# Reading a Lysine-Rich Helical Surface: Antibody Variants Against a RelE/StbE-Family Toxin

## The surface the binder covers

The target is a type II toxin-antitoxin system mRNA interferase toxin of the RelE/StbE family, from bacteria of the candidate phyla. The binder is an antibody Fv, a paired heavy and light variable domain. Both the complex structures and the verdicts on binding here are computed, not measured, so whether any of these designs really binds is unknown.

Target sequence: MKSIQYSPEFIKRWKRVPKNIKQKAIVKEKLFRQNCFHPSLKTHKLKGELSYQWAYSIDYHWRIVFYLNGNKAIFTTVGTHSVYK

Starting design: VH: DVQLQESGPSLVKPSQTLSLTCSVTGDSISYDLWSWIRKFPGNRLEYMGYVLYGGGTFYNPSLKSRISITRDTSKNQYYLDLNSVTTEDTATYYCANSNFEYWGQGTLVTVSA VL: DIVLTQSPATLSVTPGNSVSLSCRASQSVERDLHWYQQKSHESPRLLIKYADELNSGIPSRFSGSGSGTDFTLSINSVETEDFGMYFCQQGNTDLLTFGGGTKLEIK

Folding the sequences together gives this model.
């Protein structure tokens, strides 16, 4: 994993993320940069209209959704597990 | 308990670069996004852009060729550079956190020959 | 760019009366619309976030409503410390924009 880009939707939702969750997210992002499939991230592929996208866990409730494009990861949204729709 | 404070010159000559510092206390700039906003004479507010915790930036397209926002996490500071200023850049400059709950006090920068 | 049009430009009110300030967006900003007060020589003060959420420390006489394109800030029983400029701001896009302001003045 070479780089991460953040979509406008991700930035918009990030502004509402609680501070304690932001802190956990930064720690998990360091693991994501090493290996986006690191076991502690519990990364899984999404289904249906989101089938080209993946999600990983910040904690029990909070997720980041992303897709891969070459050596880049594009973060598309962040939220609770209802973020899948 | 979060505080932001702008610092820098109050007078800049046309064609020079306007450089400002925002010092943040009570929170770490490593976790969020940090913004610059300016207010022109006549009370018009303009969003200038942000720097994100990973170093990524967004710039107002009207400023994109002239603006740079950077940070130094070891000093807990972030910076505004605005190149090639004109008298139309005279404004009060504010720094603010991601949800605009905390603003600096503002610093008036006058661009004058 | 999303244009926010505030009306009226100036609103004169006697303390104790109630007022409503309007902000209209050129396209939907959903509920990502926020209200600020700015007095002379002060920084903006966040009053209402996300259309109707009262910010911590703001008196309950302030309230917000609306969604999409039409938003209202209401001040119940205006007090003398409430006079000043009021701005709306949308955050629905990366390029945040502000309204032109409403001046709330005595009388």
């Amino acid at each position: 994993m070479k780089s991460i880009q953040y979509s406008p939707e991700f930035i918009k939702r990030w502004k509402r993320v609680p501070k304690n969750i932001k802190q956990k997210a930064i720690v998990k992002e360091k693991l994501f940069r090493q290996n986006c499939f690191h076991p502690s991230l519990k990364t899984h592929k999404l289904k249906g209209e989101l089938s080209y996208q993946w999600a990983y866990s910040i904690d029990y409730h909070w997720r980041i959704v992303f897709y891969l494009n070459g050596n880049k990861a594009i973060f598309t949204t962040v939220g609770t597990h209802s973020v899948y729709k | 308990d979060v505080q932001l404070q702008e610092s820098g010159p109050s007078l800049v000559k046309p064609s020079q670069t306007l450089s400002l510092t925002c010092s943040v206390t009570g929170d770490s700039i490593s976790y969020d996004l940090w913004s610059w906003i300016r207010k022109f004479p006549g009370n018009r507010l303009e969003y200038m852009g942000y720097v994100l915790y990973g170093g990524g930036t967004f710039y107002n397209p009207s400023l994109k060729s002239r603006i740079s926002i950077t940070r130094d996490t070891s000093k807990n500071q972030y910076y505004l550079d605005l190149n090639s200023v004109t008298t139309e850049d005279t404004a009060t400059y504010y720094c603010a956190n991601s949800n605009f709950e905390y603003w600096g006090q503002g610093t008036l920068v006058t661009v004058s020959a | 760019d999303i244009v926010l049009t505030q009306s009226p430009a100036t609103l004169s009110v006697t303390p104790g009366n109630s007022v409503s300030l309007s902000c209209r967006a050129s396209q939907s900003v959903e509920r990502d619309l926020h209200w600020y007060q700015q007095k002379s020589h002060e920084s903006p003060r966040l009053l209402i976030k996300y259309a109707d959420e009262l910010n911590s420390g703001i008196p309950s006489r302030f309230s917000g409503s609306g969604s999409g394109t039409d938003f209202t800030l209401s001040i119940n029983s205006v007090e003398t410390e409430d006079f000043g400029m009021y701005f709306c701001q949308q955050g629905n896009t990366d390029l945040l924009t502000f309204g032109g302001g409403t001046k709330l003045e005595i009388k």

Binder residues carry the prefix H: (heavy chain) or L: (light chain), and target residues carry none. Numbering runs sequentially along each chain.

The binder covers a mostly helical surface with two characters. One is greasy and aromatic: Tyr6 (on a strand), Phe10, Ile11, Trp14 and Ile26. The other is positively charged: Lys12, Lys15, Arg16, Lys19 and Lys22. Pro8, Gln23 and Glu29 complete the patch.

The starting design meets both. H:Tyr50, H:Leu52 and H:Tyr53, in the second heavy-chain loop, lie against the greasy part. H:Asp27 and H:Asp32, in the first heavy-chain loop, form salt bridges with Lys19 and Lys22. On the light chain, L:Glu30 pairs with Lys12 and L:Glu53 with Arg16.

## The third light-chain loop and the first heavy-chain loop

Problem: L:Leu96 sits in the third light-chain loop, only grazing Lys15. What might L:L96V, a slightly smaller greasy side chain, do?

Solution: The variant is predicted to bind much better, and L:Val96 joins the working design. Its own contact hardly explains this, since valine grazes Lys15 just as leucine did. A subtle change in how the loop packs is possible, but the contacts do not show one.

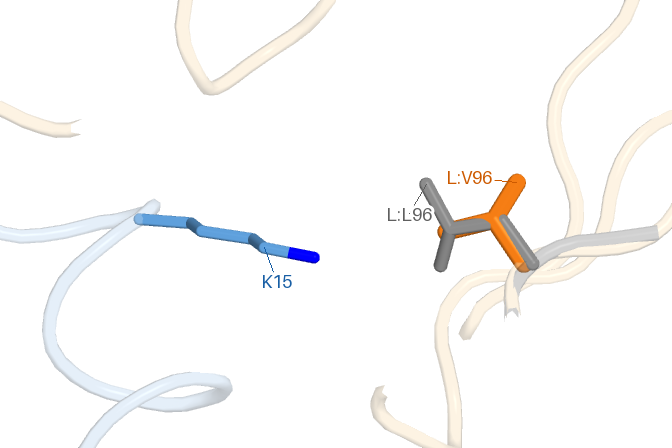
Close-up of L:L96V with target Lys15; the old side chain is gray, the new one orange and the target's residues blue. These views use one predicted model apiece and draw its polar contacts as dashes; some don't hold up in repeat predictions, and the text doesn't count them.

Problem: H:Tyr31, in the first heavy-chain loop, rests on Gln23 and Ile26, with lysines nearby. Would the swap H:Y31D, trading an aromatic ring for a negative charge, suit this spot?

Solution: This variant is predicted to bind much worse, and the working design keeps H:Tyr31. The model no longer places the new residue with confidence, so no replacement contacts can be read. A likely factor is the loss of the ring's broad contact with Gln23 and Ile26.

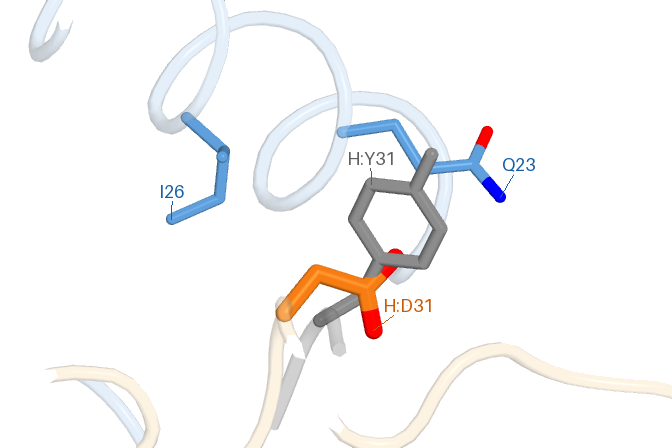
Close-up of H:Y31D with target Gln23 and Ile26.

Problem: Next door, H:Asp32 forms a salt bridge with Lys22 and a hydrogen bond with Trp14. Could H:D32Y do as well, with an aromatic ring in place of the charge?

Solution: The swap is predicted to impair binding severely, so H:Asp32 stays. Tyrosine cannot carry aspartate's negative charge to Lys22, which probably contributes. The new side chain has no reliable predicted position.

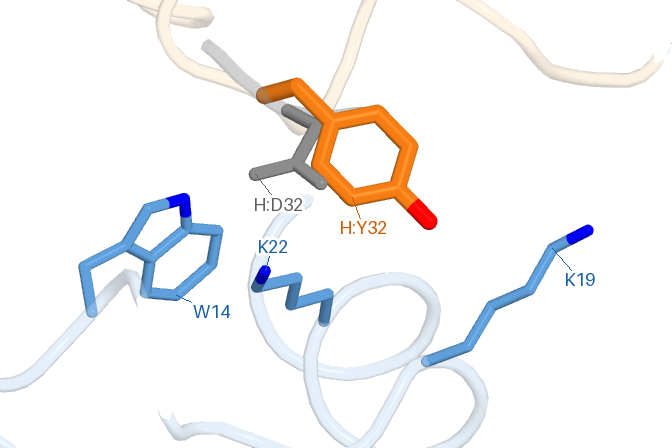
Close-up of H:D32Y with target Trp14, Lys19 and Lys22.

## The second heavy-chain loop meets the greasy patch

Problem: H:Gly56 makes no steady contact with the target, while L:Asp94 lies against Pro8. What happens when H:G56I and L:D94S are made together?

Solution: The pair comes out ahead in the prediction, and both swaps are carried forward. H:Ile56 now reaches Tyr6, a sensible match of greasy with aromatic. L:Ser94 keeps only a light touch on Pro8, and H:Leu33 loses its packing against Lys15. The two swaps were not separated, so neither can claim the gain.

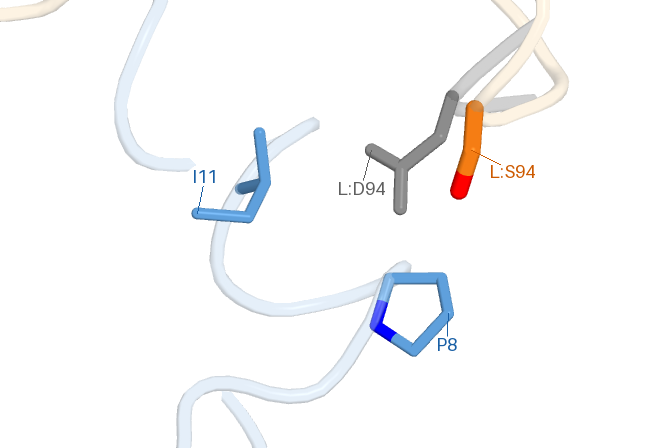
Close-up of L:D94S with target Pro8 and Ile11.

Problem: H:Tyr53 touches Tyr6, Trp14, Ile26 and Glu29, with a hydrogen bond to Glu29. H:Leu33 only grazes Ile11 and Lys15. How would H:L33E and H:Y53L fare together?

Solution: Predicted binding is much worse, and neither swap is kept. Neither new residue is placed confidently. Leucine has no polar group on its side chain to replace tyrosine's hydrogen bond with Glu29, a plausible part of the loss, but the pair cannot show how much each swap matters.

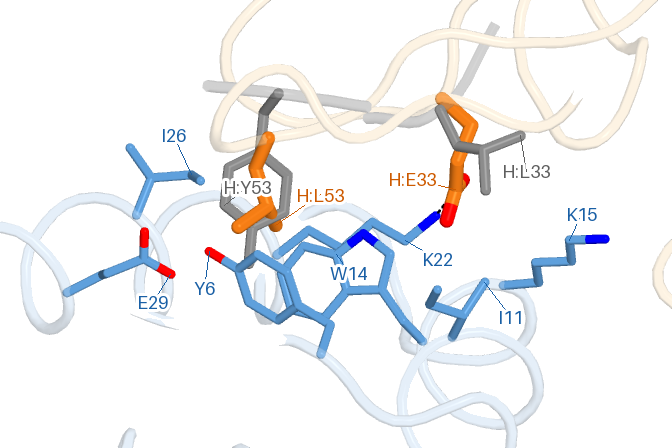
Close-up of H:Y53L and H:L33E with target Tyr6, Ile11, Trp14, Lys15, Lys22, Ile26 and Glu29.

Problem: H:Leu52 packs against Tyr6 and Ile11. Would the larger, aromatic side chain of H:L52F find more to touch?

Solution: The variant is predicted to bind better, and H:Phe52 enters the working design. Phenylalanine keeps both old contacts and adds Phe10 and Trp14, so its size and aromatic character probably suit this cluster. H:Tyr31 also gains a backbone hydrogen bond to Trp14 and packing on Lys22, while the salt bridge from L:Glu30 to Lys12 disappears.

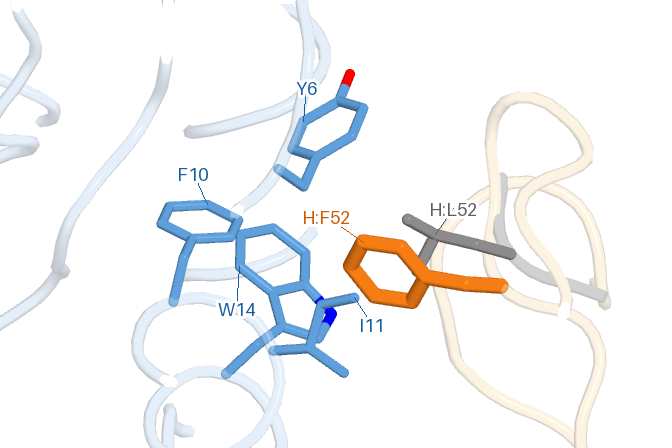
Close-up of H:L52F with target Tyr6, Phe10, Ile11 and Trp14.

## The acidic corner and its aromatic neighbors

Problem: H:Asp32 still bonds with Trp14 and Lys22. What if H:D32G removes the side chain altogether?

Solution: The swap is predicted to diminish binding strongly, and aspartate is retained. Glycine has neither charge nor side chain to offer Lys22, which fits the result. The model gives no dependable placement for the altered residue.

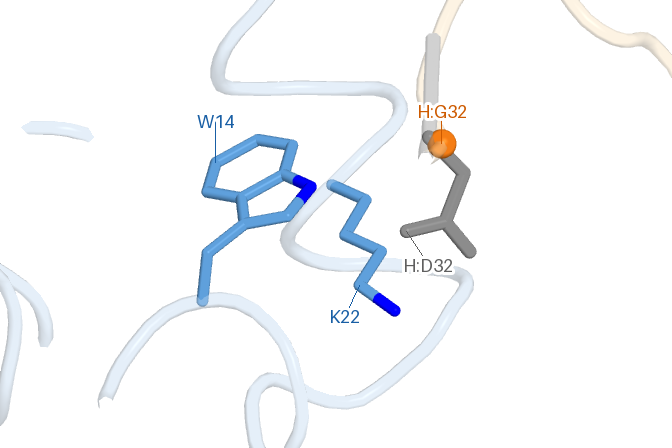
Close-up of H:D32G with target Trp14 and Lys22.

Problem: H:Tyr50 packs on Ile11, beside H:Phe52 with its four greasy or aromatic partners. What would H:Y50F and H:F52G do in combination?

Solution: This variant comes out far behind in the prediction, and both original residues remain. H:Phe50 still covers Ile11, but H:Gly52 has no steady contact. Some neighbors reach further, with H:Leu33 touching Trp14, H:Tyr53 touching Phe10 and H:Ile56 touching Ile11. Yet H:Asp32 loses its hydrogen bond to Trp14 and its packing on Lys22, and H:Ser98 loses a hydrogen bond to Lys22. The emptied position 52 is a reasonable suspect, though the swaps came together.

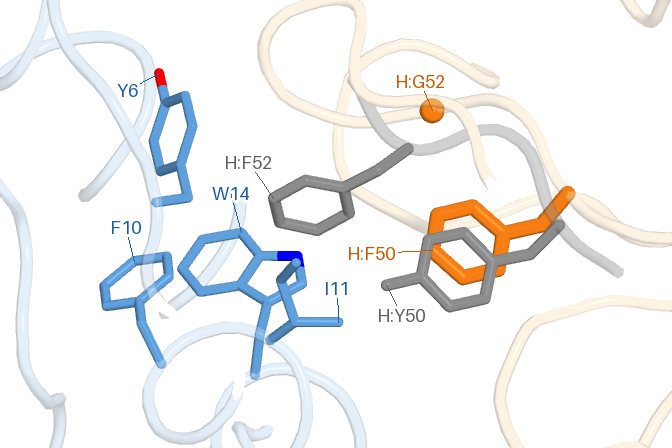
Close-up of H:F52G and H:Y50F with target Tyr6, Phe10, Ile11 and Trp14.

Problem: H:Y31D returns, now in a design with H:Phe52 and H:Ile56, and accompanied by H:G54S. H:Tyr31 currently touches Lys19, Lys22, Gln23 and Ile26, while H:Gly54 has no steady contact. Does the new setting matter?

Solution: The pair is predicted to improve binding, and H:Asp31 and H:Ser54 are both carried forward. H:Asp31 gains a salt bridge with Lys19 and gives up only Gln23; its backbone hydrogen bond to Trp14 persists. H:Ser54 packs on Tyr6. Elsewhere, L:Glu30 regains its salt bridge with Lys12, while H:Asp32 loses its hydrogen bond to Trp14. Added negative charge beside lysines is a plausible benefit, but whether the changed background or H:G54S reverses the earlier result is unresolved.

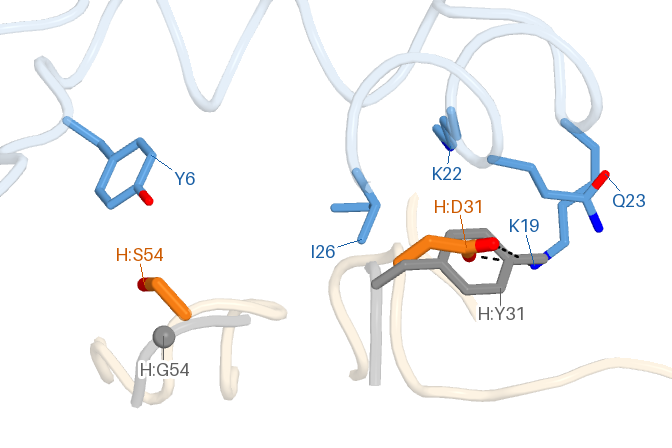
Close-up of H:Y31D and H:G54S with target Tyr6, Lys19, Lys22, Gln23 and Ile26.

## Back across both chains

Problem: L:Gly91, in the third light-chain loop, grazes Lys12 and Lys15. Can L:G91N add something useful with its polar side chain?

Solution: It is predicted to bind worse, so glycine stays. L:Asn91 touches the same lysines no more firmly. L:Asp32 gains a salt bridge with Lys12 and H:Leu33 packs on Lys15, but L:Asn92 loses its hydrogen bond to Lys12. The extra bulk may disturb the loop, though the mixed contacts do not settle it.

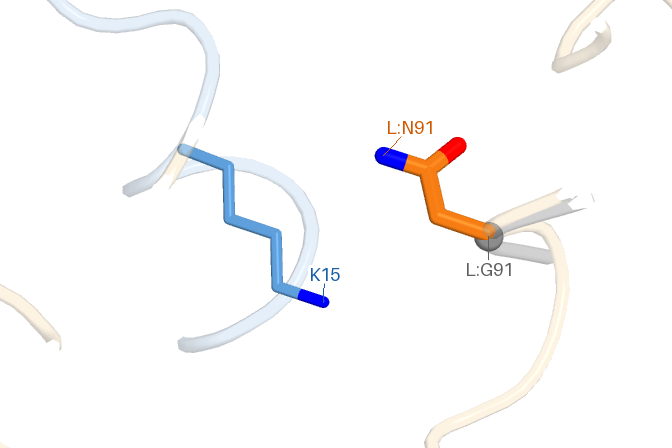
Close-up of L:G91N with target Lys15.

Problem: H:Asp32 now holds Lys22 through packing and a salt bridge, without the bond to Trp14. Would H:D32W, with a large aromatic surface, be a fair exchange?

Solution: Predicted binding drops sharply, and the working design is unchanged. Tryptophan brings size but no negative charge for Lys22, a likely weakness. Its position is not modelled confidently.

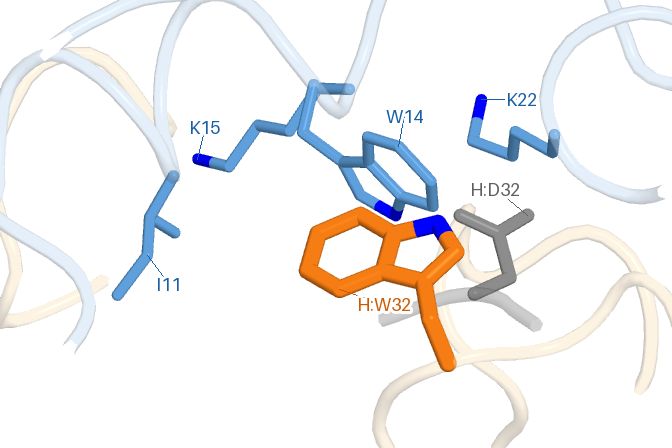
Close-up of H:D32W with target Ile11, Trp14, Lys15 and Lys22.

Problem: H:Tyr53 spans Trp14, Ile26 and Glu29. Could the compact, greasy side chain of H:Y53V be enough?

Solution: The variant comes out behind in the prediction, and tyrosine is kept. Valine holds on to Ile26 but loses Trp14 and both the packing and the hydrogen bond at Glu29, as its smaller, nonpolar side chain would suggest. New contacts, including H:Ser54 with Arg33 and H:Asp32 with Trp14, evidently do not compensate.

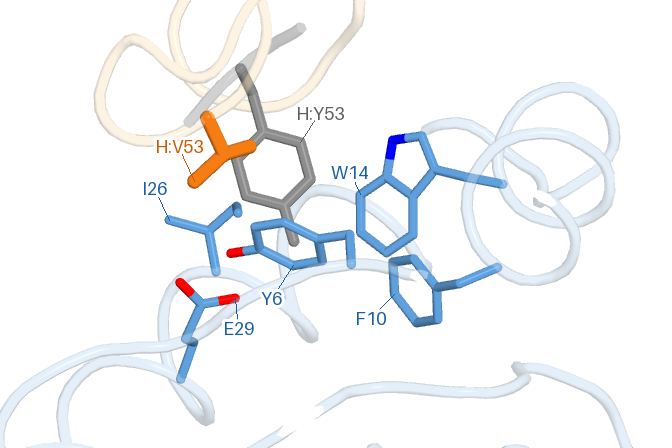
Close-up of H:Y53V with target Tyr6, Phe10, Trp14, Ile26 and Glu29.

Problem: H:Ser54 packs on Tyr6. Would H:S54I, bulkier and greasier, strengthen that meeting?

Solution: It is predicted to bind much worse, and serine remains. H:Ile54 still packs on Tyr6, so the direct contact survives. What disappears is the packing of H:Asp31 on Lys22 and Ile26. Isoleucine's bulk may disturb the neighboring loop, but these losses explain the size of the drop only in part.

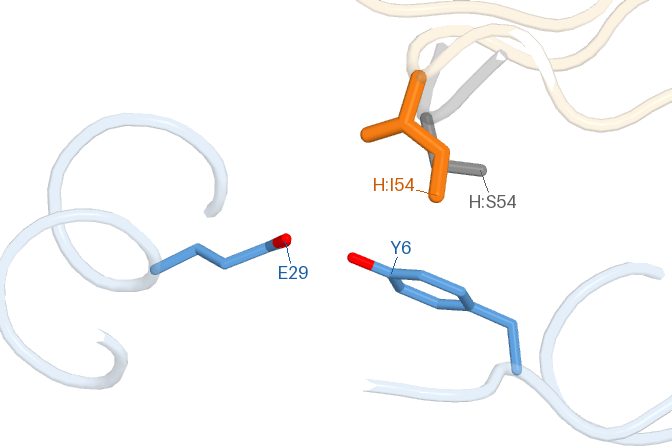
Close-up of H:S54I with target Tyr6 and Glu29.

Problem: With H:Asp31 now next door, is the charge at position 32 still needed, or can H:D32Y be tolerated?

Solution: The swap is again predicted to impair binding severely, and H:Asp32 stays. The negative charge at position 31 does not appear to stand in for the one facing Lys22. Tyrosine again lacks a trustworthy predicted placement.

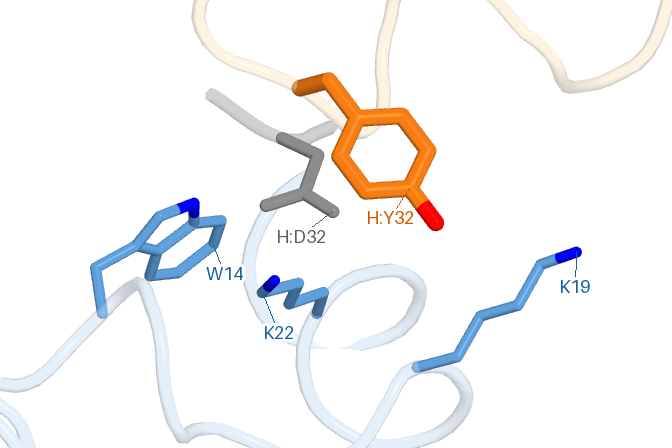
Close-up of H:D32Y, in the later working design, with target Trp14, Lys19 and Lys22.

Problem: H:Phe52 touches Tyr6, Phe10, Ile11 and Trp14. How does the small, polar side chain of H:F52S compare?

Solution: This variant is predicted to bind far worse, and phenylalanine is retained. Serine offers little greasy surface to four such partners, a reasonable explanation, although the model cannot place it confidently.

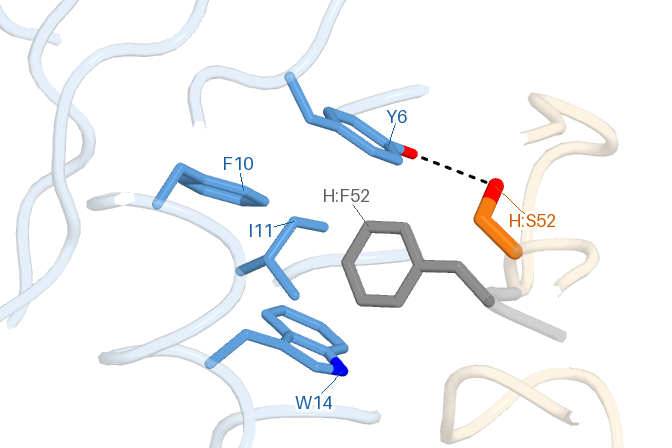
Close-up of H:F52S with target Tyr6, Phe10, Ile11 and Trp14.

Problem: H:Asp32 bridges to Lys22, while L:Asp32 only grazes Lys12. What follows from H:D32H together with L:D32S?

Solution: The combination is predicted to diminish binding greatly, and both aspartates stay. Each swap removes a negative charge near a lysine, which may hurt. Neither new residue is confidently positioned, and their effects cannot be separated.

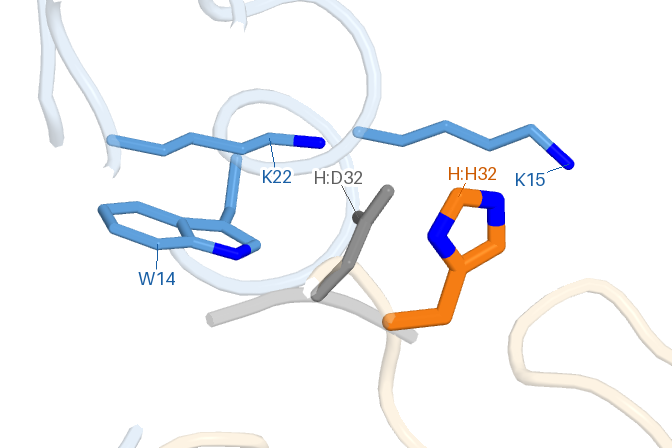
Close-up of H:D32H with target Trp14, Lys15 and Lys22.

Problem: H:F52Y preserves the ring but adds a polar hydroxyl. Alongside it, L:Y50L changes a residue packed on Arg16. Is this a gentle pair?

Solution: Not in the prediction, where it falls far behind; neither swap is kept. H:Tyr52 retains Tyr6, Ile11 and Trp14 but loses Phe10, and L:Leu50 still packs on Arg16. The backbone hydrogen bonds from H:Ser28 to Lys19 and H:Asp31 to Trp14 vanish, as does H:Asp31's packing on Lys19. The hydroxyl may fit poorly among greasy neighbors, but the pairing leaves that uncertain.

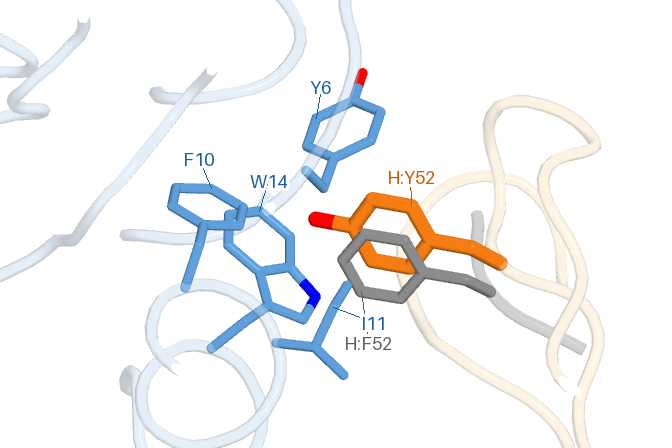
Close-up of H:F52Y with target Tyr6, Phe10, Ile11 and Trp14.

Problem: What if H:F52Y is instead paired with H:Y50G, which strips away the side chain resting on Ile11?

Solution: Binding is predicted to be much worse, and the working design stands. Glycine cannot supply the ring that covered Ile11, a probable cost. Both altered residues lack a confident placement, so the share owed to each stays unknown.

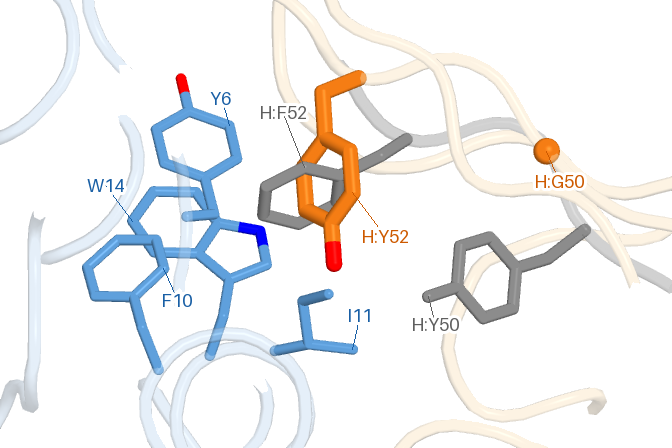
Close-up of H:F52Y and H:Y50G with target Tyr6, Phe10, Ile11 and Trp14.

The overall best is therefore the design carrying H:Y31D, H:L52F, H:G54S, H:G56I, L:D94S and L:L96V. It is predicted to bind much better than the starting design, with a confidently modelled interface.

Final design: VH: DVQLQESGPSLVKPSQTLSLTCSVTGDSISDDLWSWIRKFPGNRLEYMGYVFYSGITFYNPSLKSRISITRDTSKNQYYLDLNSVTTEDTATYYCANSNFEYWGQGTLVTVSA VL: DIVLTQSPATLSVTPGNSVSLSCRASQSVERDLHWYQQKSHESPRLLIKYADELNSGIPSRFSGSGSGTDFTLSINSVETEDFGMYFCQQGNTSLVTFGGGTKLEIK

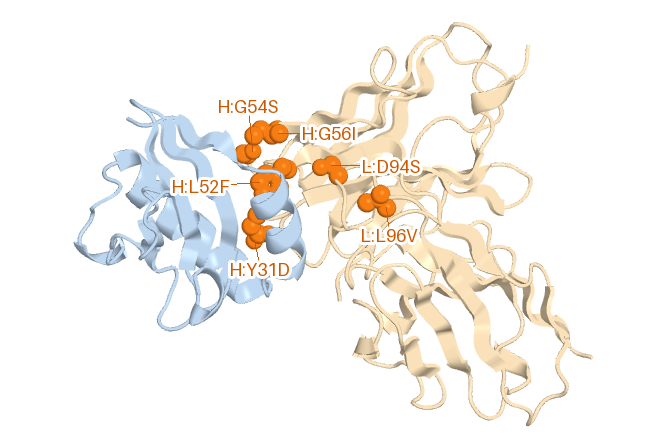
The whole final complex, with the target pale blue, the binder pale orange, and the side chains that differ from the start shown as orange spheres.

## What this target wants from a binder

The predictions favor a greasy, aromatic center flanked by negative charge. At H:52, phenylalanine comes out ahead of leucine, and serine falls far behind. Glycine and tyrosine also do badly there, though only in combined swaps. H:Tyr53 seems to earn its place by joining aromatic surface to a hydrogen bond with Glu29; valine is weaker. H:Tyr50 covers Ile11, but it was changed only alongside H:52, so its own importance is less certain.

The clearest charge lesson is at H:32. Aspartate faces Lys22, and tyrosine, glycine and tryptophan are each predicted to be much worse; histidine is too, in a pair. At H:31 the advice depends on context: aspartate fails in the early design but succeeds later alongside H:G54S, where it pairs with Lys19. H:Asp27, L:Glu30 and L:Glu53 offer further matches to Lys19, Lys12 and Arg16, though none was varied.

Near Tyr6, the predictions favor small H:Ser54 over bulky isoleucine, while isoleucine at H:56 belongs to a favorable pair with L:D94S. On the light chain, they favor valine at L:96, for reasons the contacts leave open, and glycine over asparagine at L:91. Above all, avoid removing the acid at H:32 or the greasy ring at H:52, and do not assume that more bulk brings better binding.